Designing a nanobody against a bacterial NADAR domain-containing protein

Target, a NADAR domain-containing protein: MGIYFYSNKNYSFLSNFHPAPFVLDKRLWPTVEHYYQAQKTTSLSEQEKIRSLPRPGQAKRAGRKIKLQKGWEKIKEDVMQKALYAKFSQNPSLKEKLLATGDESLHEDSPYDFYWGAKGQDRLGKLLAEIRDALRKEAAQ

Starting nanobody, numbered sequentially along the chain: QVQLVESGGGLVQVGGSLRLSCVVSGSISDILIMGWYRQAPGKRREMVADINNSGLTAYAGSVKGRFTISRDNAKKTSYLQMNNVKPEDTGVYYCRLFSDEWYWGQGTQVTVSS

Predicted starting complex, target first:
């Protein structure tokens, strides 16, 4: 049947908004959303402003105003994948919860996002399942 | 309702050491990140160090090797040990924390004199 984590708060840990500190690029990031939106620019000073925004919703809004770096659309999935791997590999309790979803399909049932969300290409849920599989294989070794 | 209170600031000689403390009080959920920022006169507030609830740290390049952040989760306190201080370390030091959003303290002055 699948897990729909935008509408189901039991699975809110799968959301990019969920507090989940991780280190990437020599900095601690509070959420995947802060990191993803910050990577829309190569300006380190603008990235620091986004990283320091109080809430991930503010980071998302700031990201809509960023002058996108050249080639953003070609790298955005790699950026998301890197952030998701860091989130779950660096937060053992969240990793355990992700692995506990077994083989269930994962879906961000956001009403607004047609690339990442389930109403469109469902790319976030698919990347989360790939991260789950990678981490499961690592834990088995 | 959440309060962050910095202490330990003051005057310190070049090459000396100083230890800052930040105590968190009030009703707050799990504190996932504690950190220190600083603002020199006429400059933007900049990151100094962050530490998460399991001890993972990140430092600004200008302080790495000289400053150490630590935390005591039971006391809801973070510490910034400042060693081998330089004139450019002068500024107001702010502690901060992340739980579901960032919270900031009021700041404590550090002045490095020759």
């Amino acid at each position: 049947m699948g897990i729909y984590f935008y509408s189901n708060k039991n699975y809110s840990f799968l959301s990019n908004f969920h507090p989940a500190p991780f280190v990437l690029d020599k900095r601690l990031w509070p959420t995947v959303e802060h990191y993803y939106q910050a990577q829309k620019t190569t300006s380190l000073s603008e990235q620091e402003k986004i990283r320091s925004l109080p809430r991930p919703g503010q980071a998302k809004r700031a990201g809509r105003k960023i002058k996108l770096q050249k080639g953003w659309e070609k790298i955005k999935e790699d950026v998301m994948q890197k952030a998701l791997y860091a989130k779950f590999s660096q937060n053992p309790s969240l990793k355990e919860k992700l692995l506990a979803t077994g083989d269930e399909s994962l879906h961000e049932d956001s009403p607004y996002d047609f690339y990442w969300g389930a109403k469109g290409q469902d790319r976030l849920g698919k990347l989360l399942a790939e991260i789950r599989d990678a981490l499961r294989k690592e834990a088995a070794q | 309702q959440v309060q962050l209170v910095e202490s330990g600031g003051g005057l310190v000689q070049v090459g000396g050491s100083l230890r800052l403390s930040c105590v968190v009080s009030g009703s707050i959920s799990d504190i996932l990140i504690m950190g220190w920022y600083r603002q020199a006169p006429g400059k933007r507030r900049e990151m100094v160090a962050d530490i998460n609830n399991s001890g993972l740290t990140a430092y600004a390049g200008s302080v790495k090797g000289r400053f150490t952040i630590s935390r005591d989760n039971a006391k809801k306190t973070s510490y910034l040990q400042m060693n081998n201080v330089k004139p450019e370390d002068t500024g107001v030091y702010y502690c901060r924390l992340f739980s579901d959003e960032w919270y900031w303290g009021q700041g404590t002055q550090v002045t490095v004199s020759s």

All structures and binding effects described here are computer predictions, not measurements.

Step 1. What does I33H/D100S/E101D do to the starting nanobody? Prediction: binding is impaired, and the baseline stays. The nanobody's Ile33, in CDR1, rests against target Pro21, Leu28 and Pro30. In CDR3, Asp100 is peripheral, while Glu101 forms a salt bridge with target Arg55. Polar histidine may suit the hydrophobic patch poorly, and aspartate may fall short of Arg55, but the variant has no reliable placement in which to check.

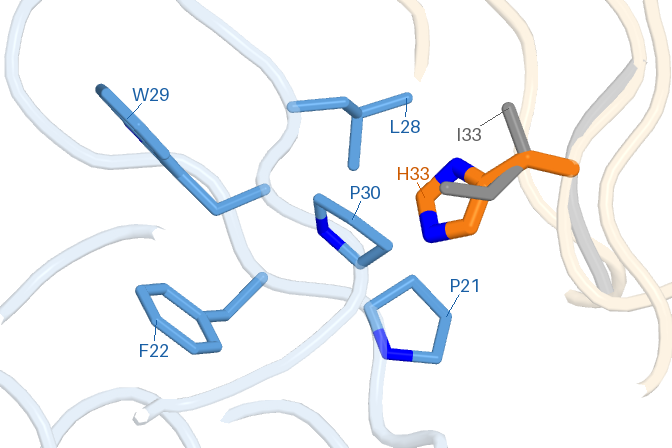
I33H laid onto the baseline's pose near target Pro21, Leu28 and Pro30, with the old side chain gray, the new one orange and target residues blue. Here and below, any dashes link polar atoms that lie close in one sampled model; the text goes by what most predictions agree on, which may be fewer bonds.

Step 2. How does L56I/W102F fare? Prediction: affinity falls, so neither substitution is kept. Leu56 in CDR2 touches target Val23. Trp102 in CDR3 lies against target Pro30, Ser52 and Pro54, and hydrogen-bonds to the backbone of Arg51 and Pro54. Both replacements remain hydrophobic but change shape. The resulting complex is uncertain, and the pair cannot tell us which change matters.

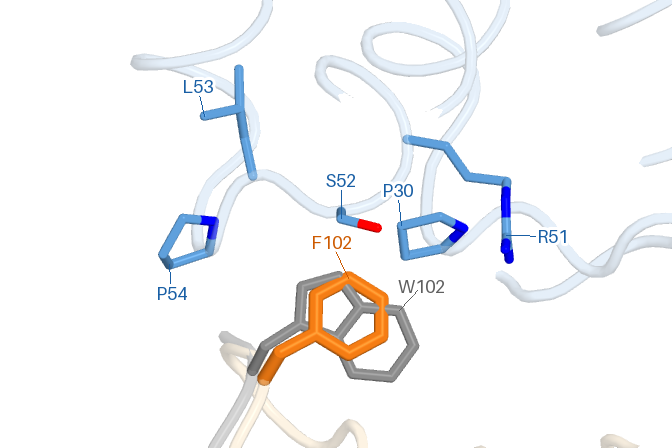
W102F beside target Pro30, Arg51, Ser52 and Pro54.

Step 3. What about F98M alone? Prediction: it impairs binding and is dropped. Phe98 in CDR3 sets its ring against target Pro19 and Pro30, a common pairing for aromatics and prolines. Flexible methionine may not reproduce that fit in this baseline, though no dependable structure emerges to show it.

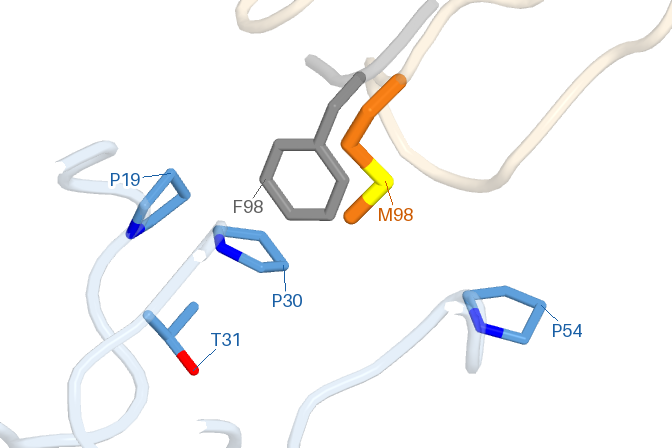
F98M near target Pro19 and Pro30.

Step 4. Where does I33A/T57V/R96L lead? Prediction: to lower affinity, leaving the baseline unchanged. Thr57 in CDR2 only grazes target Val23, and Arg96 in CDR3 sits near the like-charged target Arg51. Leucine would remove that repulsion, but alanine gives up most of the side chain that covers target Pro21, Leu28 and Pro30. Lost packing is a plausible cause, although the binding mode is unresolved.

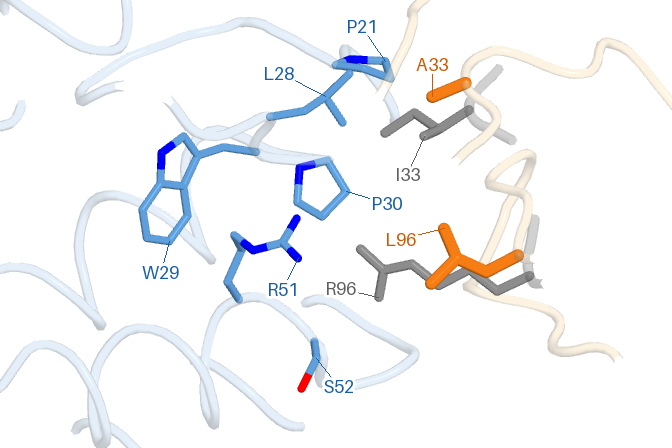
I33A and R96L with target Pro21, Leu28, Pro30 and Arg51.

Step 5. What happens with W102F by itself? Prediction: affinity falls, and the tryptophan stays. Phenylalanine has a smaller ring and lacks the indole NH that can bond to the backbone of target Arg51. The starting arrangement may rely on these features, since the variant no longer docks convincingly.

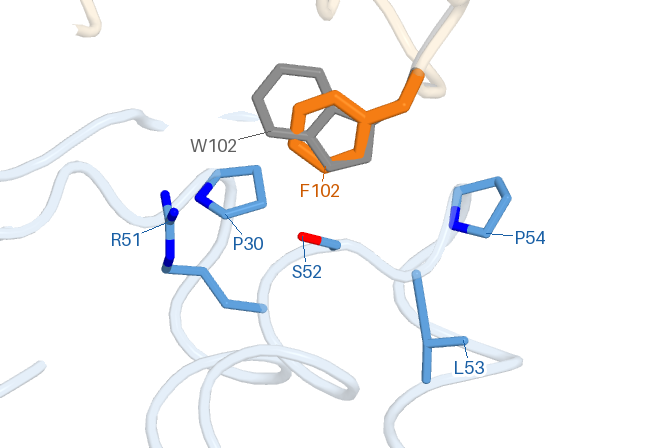
W102F among target Pro30, Arg51, Ser52 and Pro54.

Step 6. And if the substitution is Y59S/W102F? Prediction: this pair impairs binding and is set aside. Tyr59 in CDR2 merely brushes target Lys26 and Arg27. The complex is again ill-defined, and because W102F alone already lowers predicted affinity, we learn little about the serine.

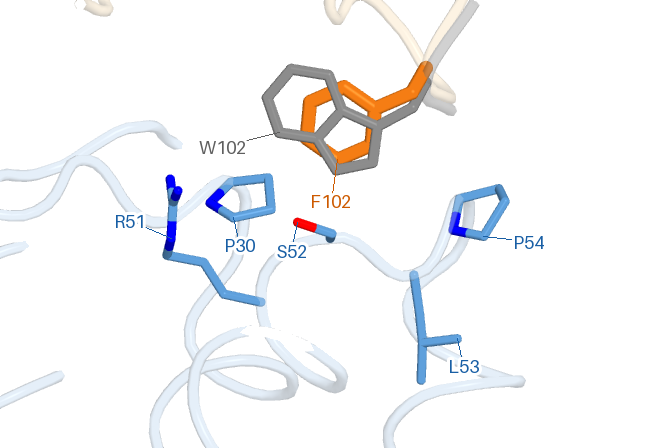
W102F facing target Pro30 and the stretch from Arg51 to Pro54.

Step 7. What comes of D50M/N52Q in CDR2? Prediction: affinity drops, and the starting design remains the baseline. Asp50 touches target Leu28 and forms a salt bridge with Arg51, which methionine cannot do. The nanobody's Asn52 fits against target Pro21 and Leu28, where glutamine may be too long. Either could explain the result, as no trustworthy pose separates them.

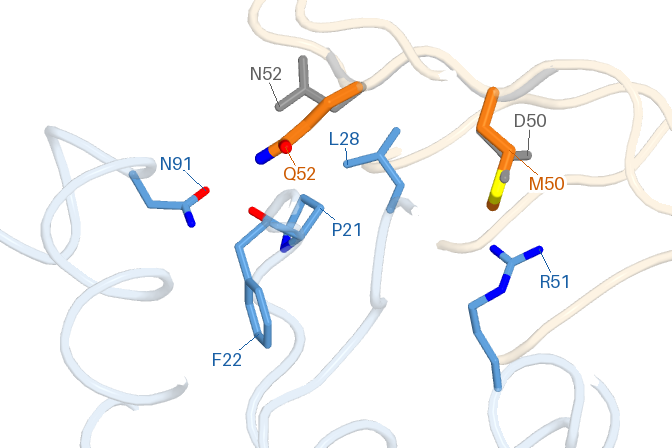
N52Q and D50M laid onto the baseline's pose near target Pro21, Leu28 and Arg51.

Step 8. What is the effect of N52S/F98K/E101K? Prediction: binding improves, and this becomes the baseline. The nanobody's smaller Ser52 keeps contact with target Pro21 and Leu28. Lys98 leaves target Pro19 and Pro30 to touch Pro54 and hydrogen-bond to its backbone. Lys101 still meets Pro54, but the salt bridge to Arg55 is gone. Elsewhere, Leu56 moves from target Val23 to Gln90, and Trp102 releases target Pro30 and swaps its backbone partner Arg51 for Ser52. The interface seems to resettle, and no single substitution can take the credit.

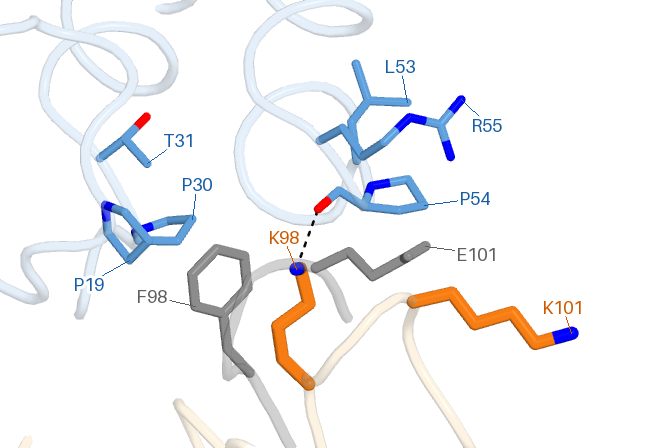
F98K and E101K with target Pro19, Pro30, Pro54 and Arg55.

Step 9. How does the new baseline respond to S52T/L56K/K98W? Prediction: affinity falls sharply, and all three are discarded. Threonine adds a branch beside target Pro21 and Leu28, and lysine puts a charge where Leu56 meets target Gln90. Tryptophan replaces the lysine that bonds to the backbone of target Pro54. Crowding is possible, but the variant cannot be placed with any certainty.

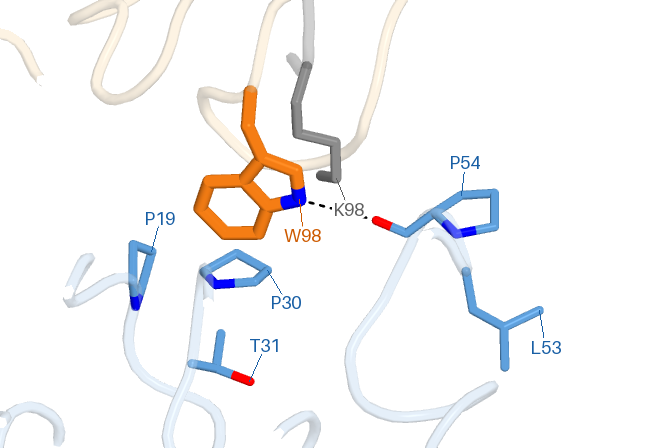
K98W near target Pro30, Leu53 and Pro54.

Step 10. What follows from S52G/R96S? Prediction: binding is strongly impaired, so the baseline holds. Glycine removes the side chain touching target Pro21 and Leu28 and may loosen CDR2. Serine removes the positive charge near target Arg51, yet any relief is evidently not enough. Without a settled complex, the cost cannot be divided between them.

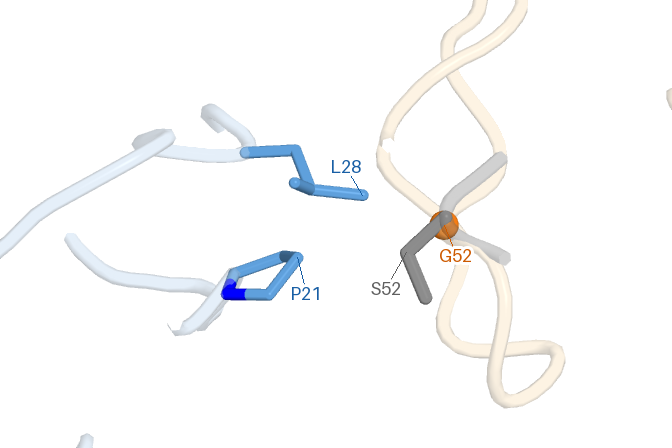
S52G next to target Pro21 and Leu28.

Step 11. What does L56F/T57V/R96M bring? Prediction: a large fall in affinity, and nothing is carried forward. Phenylalanine adds bulk by target Gln90, valine removes a hydroxyl near Val23, and methionine removes the charge near Arg51. The docking is doubtful, and the old contacts single out no cause. Still, every variant replacing Arg96 has lost ground, always alongside other substitutions.

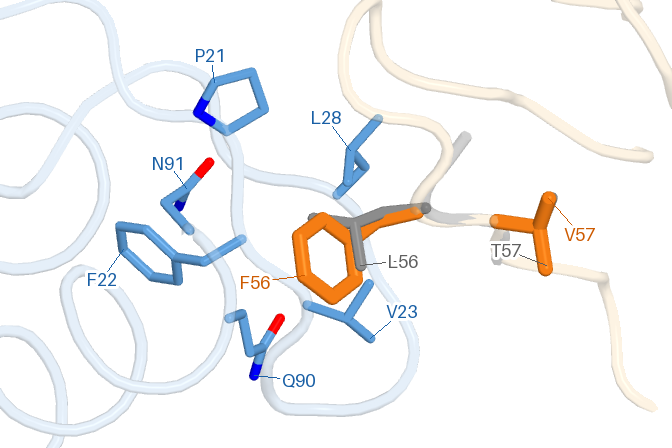
L56F and T57V laid onto the baseline's pose near target Val23, Leu28 and Gln90.

Step 12. Where does L56K/T57V/K101R leave us? Prediction: with weaker binding and the same baseline. Arginine keeps the charge of Lys101 beside target Pro54, and position 57 has little contact to lose. Suspicion falls on exchanging hydrophobic Leu56 for lysine, but that is only an inference, with no firm pose to support it.

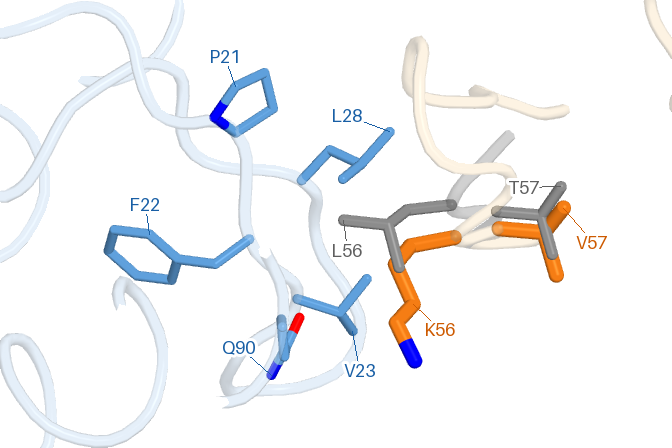
L56K and T57V near target Val23, Leu28 and Gln90.

Step 13. What does T57E/W102F do here? Prediction: affinity rises, and both enter the baseline. Glu57, like the threonine before it, only skims target Val23. Phe102 gives up the hydrogen bond to the backbone of target Ser52 but lies along Ser52, Leu53 and Pro54. Lys98 loses its packing against target Pro54. Recall that W102F is predicted to impair binding in step 5. The difference may come from Glu57, or from step 8 having already changed how position 102 meets the target.

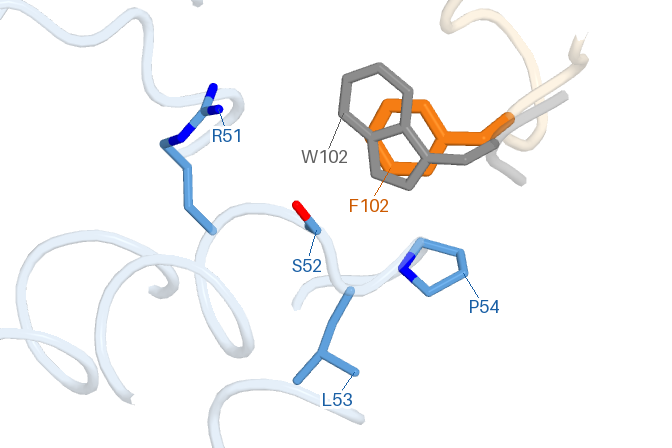
W102F alongside target Ser52, Leu53 and Pro54.

Step 14. What if S52N restores the nanobody's original asparagine? Prediction: affinity falls steeply, and serine is retained. The nanobody's Ser52 sits against target Pro21 and Leu28, and with asparagine no credible complex forms. This lone substitution shows that serine matters in the present baseline, perhaps because the resettled interface leaves less room than the starting one.

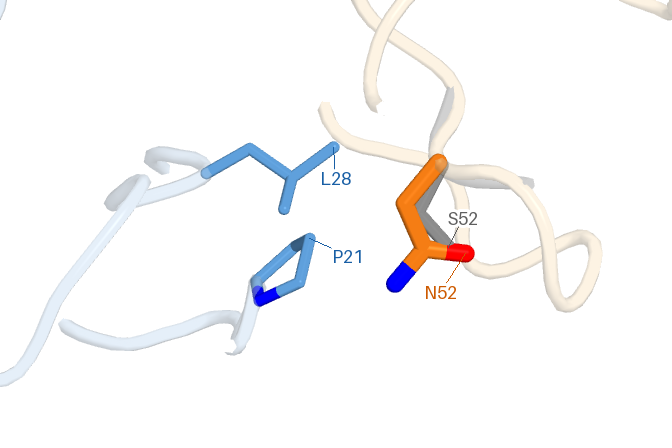
S52N laid onto the baseline's pose beside target Pro21 and Leu28.

Step 15. What is the result of K101E/F102N? Prediction: binding improves, giving a new baseline. Lys101 has no lasting target contact by now, whereas glutamate restores the salt bridge to target Arg55. Asn102 keeps contact with target Pro54 and hydrogen-bonds to the backbone of target Ser52, which a phenyl ring cannot do. The nanobody's Leu32 gains contact with target Pro30, and Lys98 with Pro30 and Pro54, while Ile33 loses Pro21. Either new polar interaction could contribute.

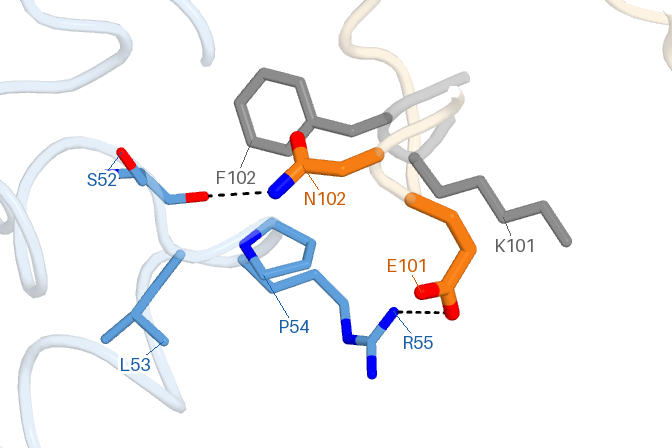
F102N and K101E with target Ser52, Pro54 and Arg55.

Step 16. What happens with K98G? Prediction: affinity rises, and glycine is kept. Lys98 touches target Pro30 and Pro54 and bonds to the backbone of Leu53 and Pro54, while Gly98 makes no persistent contact. Glu101 also loses its salt bridge, though framework Tyr37 gains a hydrogen bond to target Glu48. The contacts alone do not explain the gain. Glycine may let CDR3 settle more comfortably.

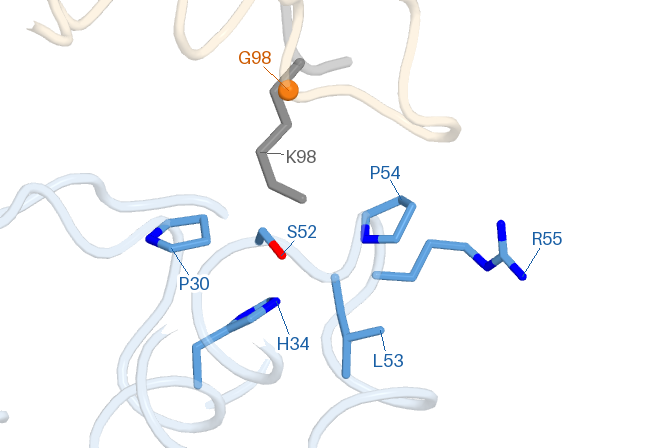
K98G near target Pro30, Leu53 and Pro54.

The best design carries N52S/T57E/F98G/W102N, with position 101 back at glutamate. Its predicted binding is far better than that of the start, and its interface is modelled with confidence.

Final nanobody: QVQLVESGGGLVQVGGSLRLSCVVSGSISDILIMGWYRQAPGKRREMVADISNSGLEAYAGSVKGRFTISRDNAKKTSYLQMNNVKPEDTGVYYCRLGSDENYWGQGTQVTVSS

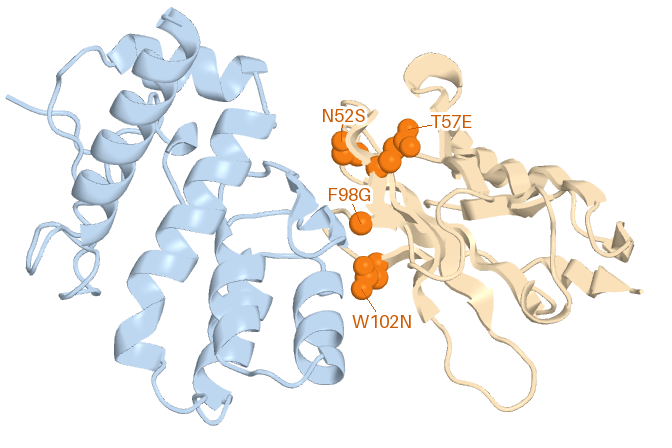
The whole final complex, with the target pale blue, the nanobody pale orange and the side chains that differ from the start as orange spheres.

So what does this target want? The predictions favor hydrophobic cover for its Pro19, Pro21, Leu28 and Pro30, supplied by the nanobody's Leu32, Ile33 and Leu56, with Met47 and Ala58 against the neighboring target Arg27. At nanobody position 52 they favor serine, which is small but still reaches target Pro21 and Leu28.

On the target's helix they favor polar partners. The nanobody's Asp50 pairs with target Arg51, Tyr37 bonds to Glu48 and Arg51, and both Arg96 and Asn102 bond to the backbone of target Ser52. Just beyond, Asn102 touches target Pro54 and the backbone of Asp100 bonds to target Arg55. Position 98 needs no side chain in this setting, and a salt bridge from position 101 appears dispensable.

The clearest change to avoid is returning position 52 to asparagine in the remodelled interface. Replacing Ile33, Asp50, Leu56 or Arg96 also looks unfavorable, though each is tried only in combination. As position 102 shows, a substitution's predicted effect can depend on the rest of the design.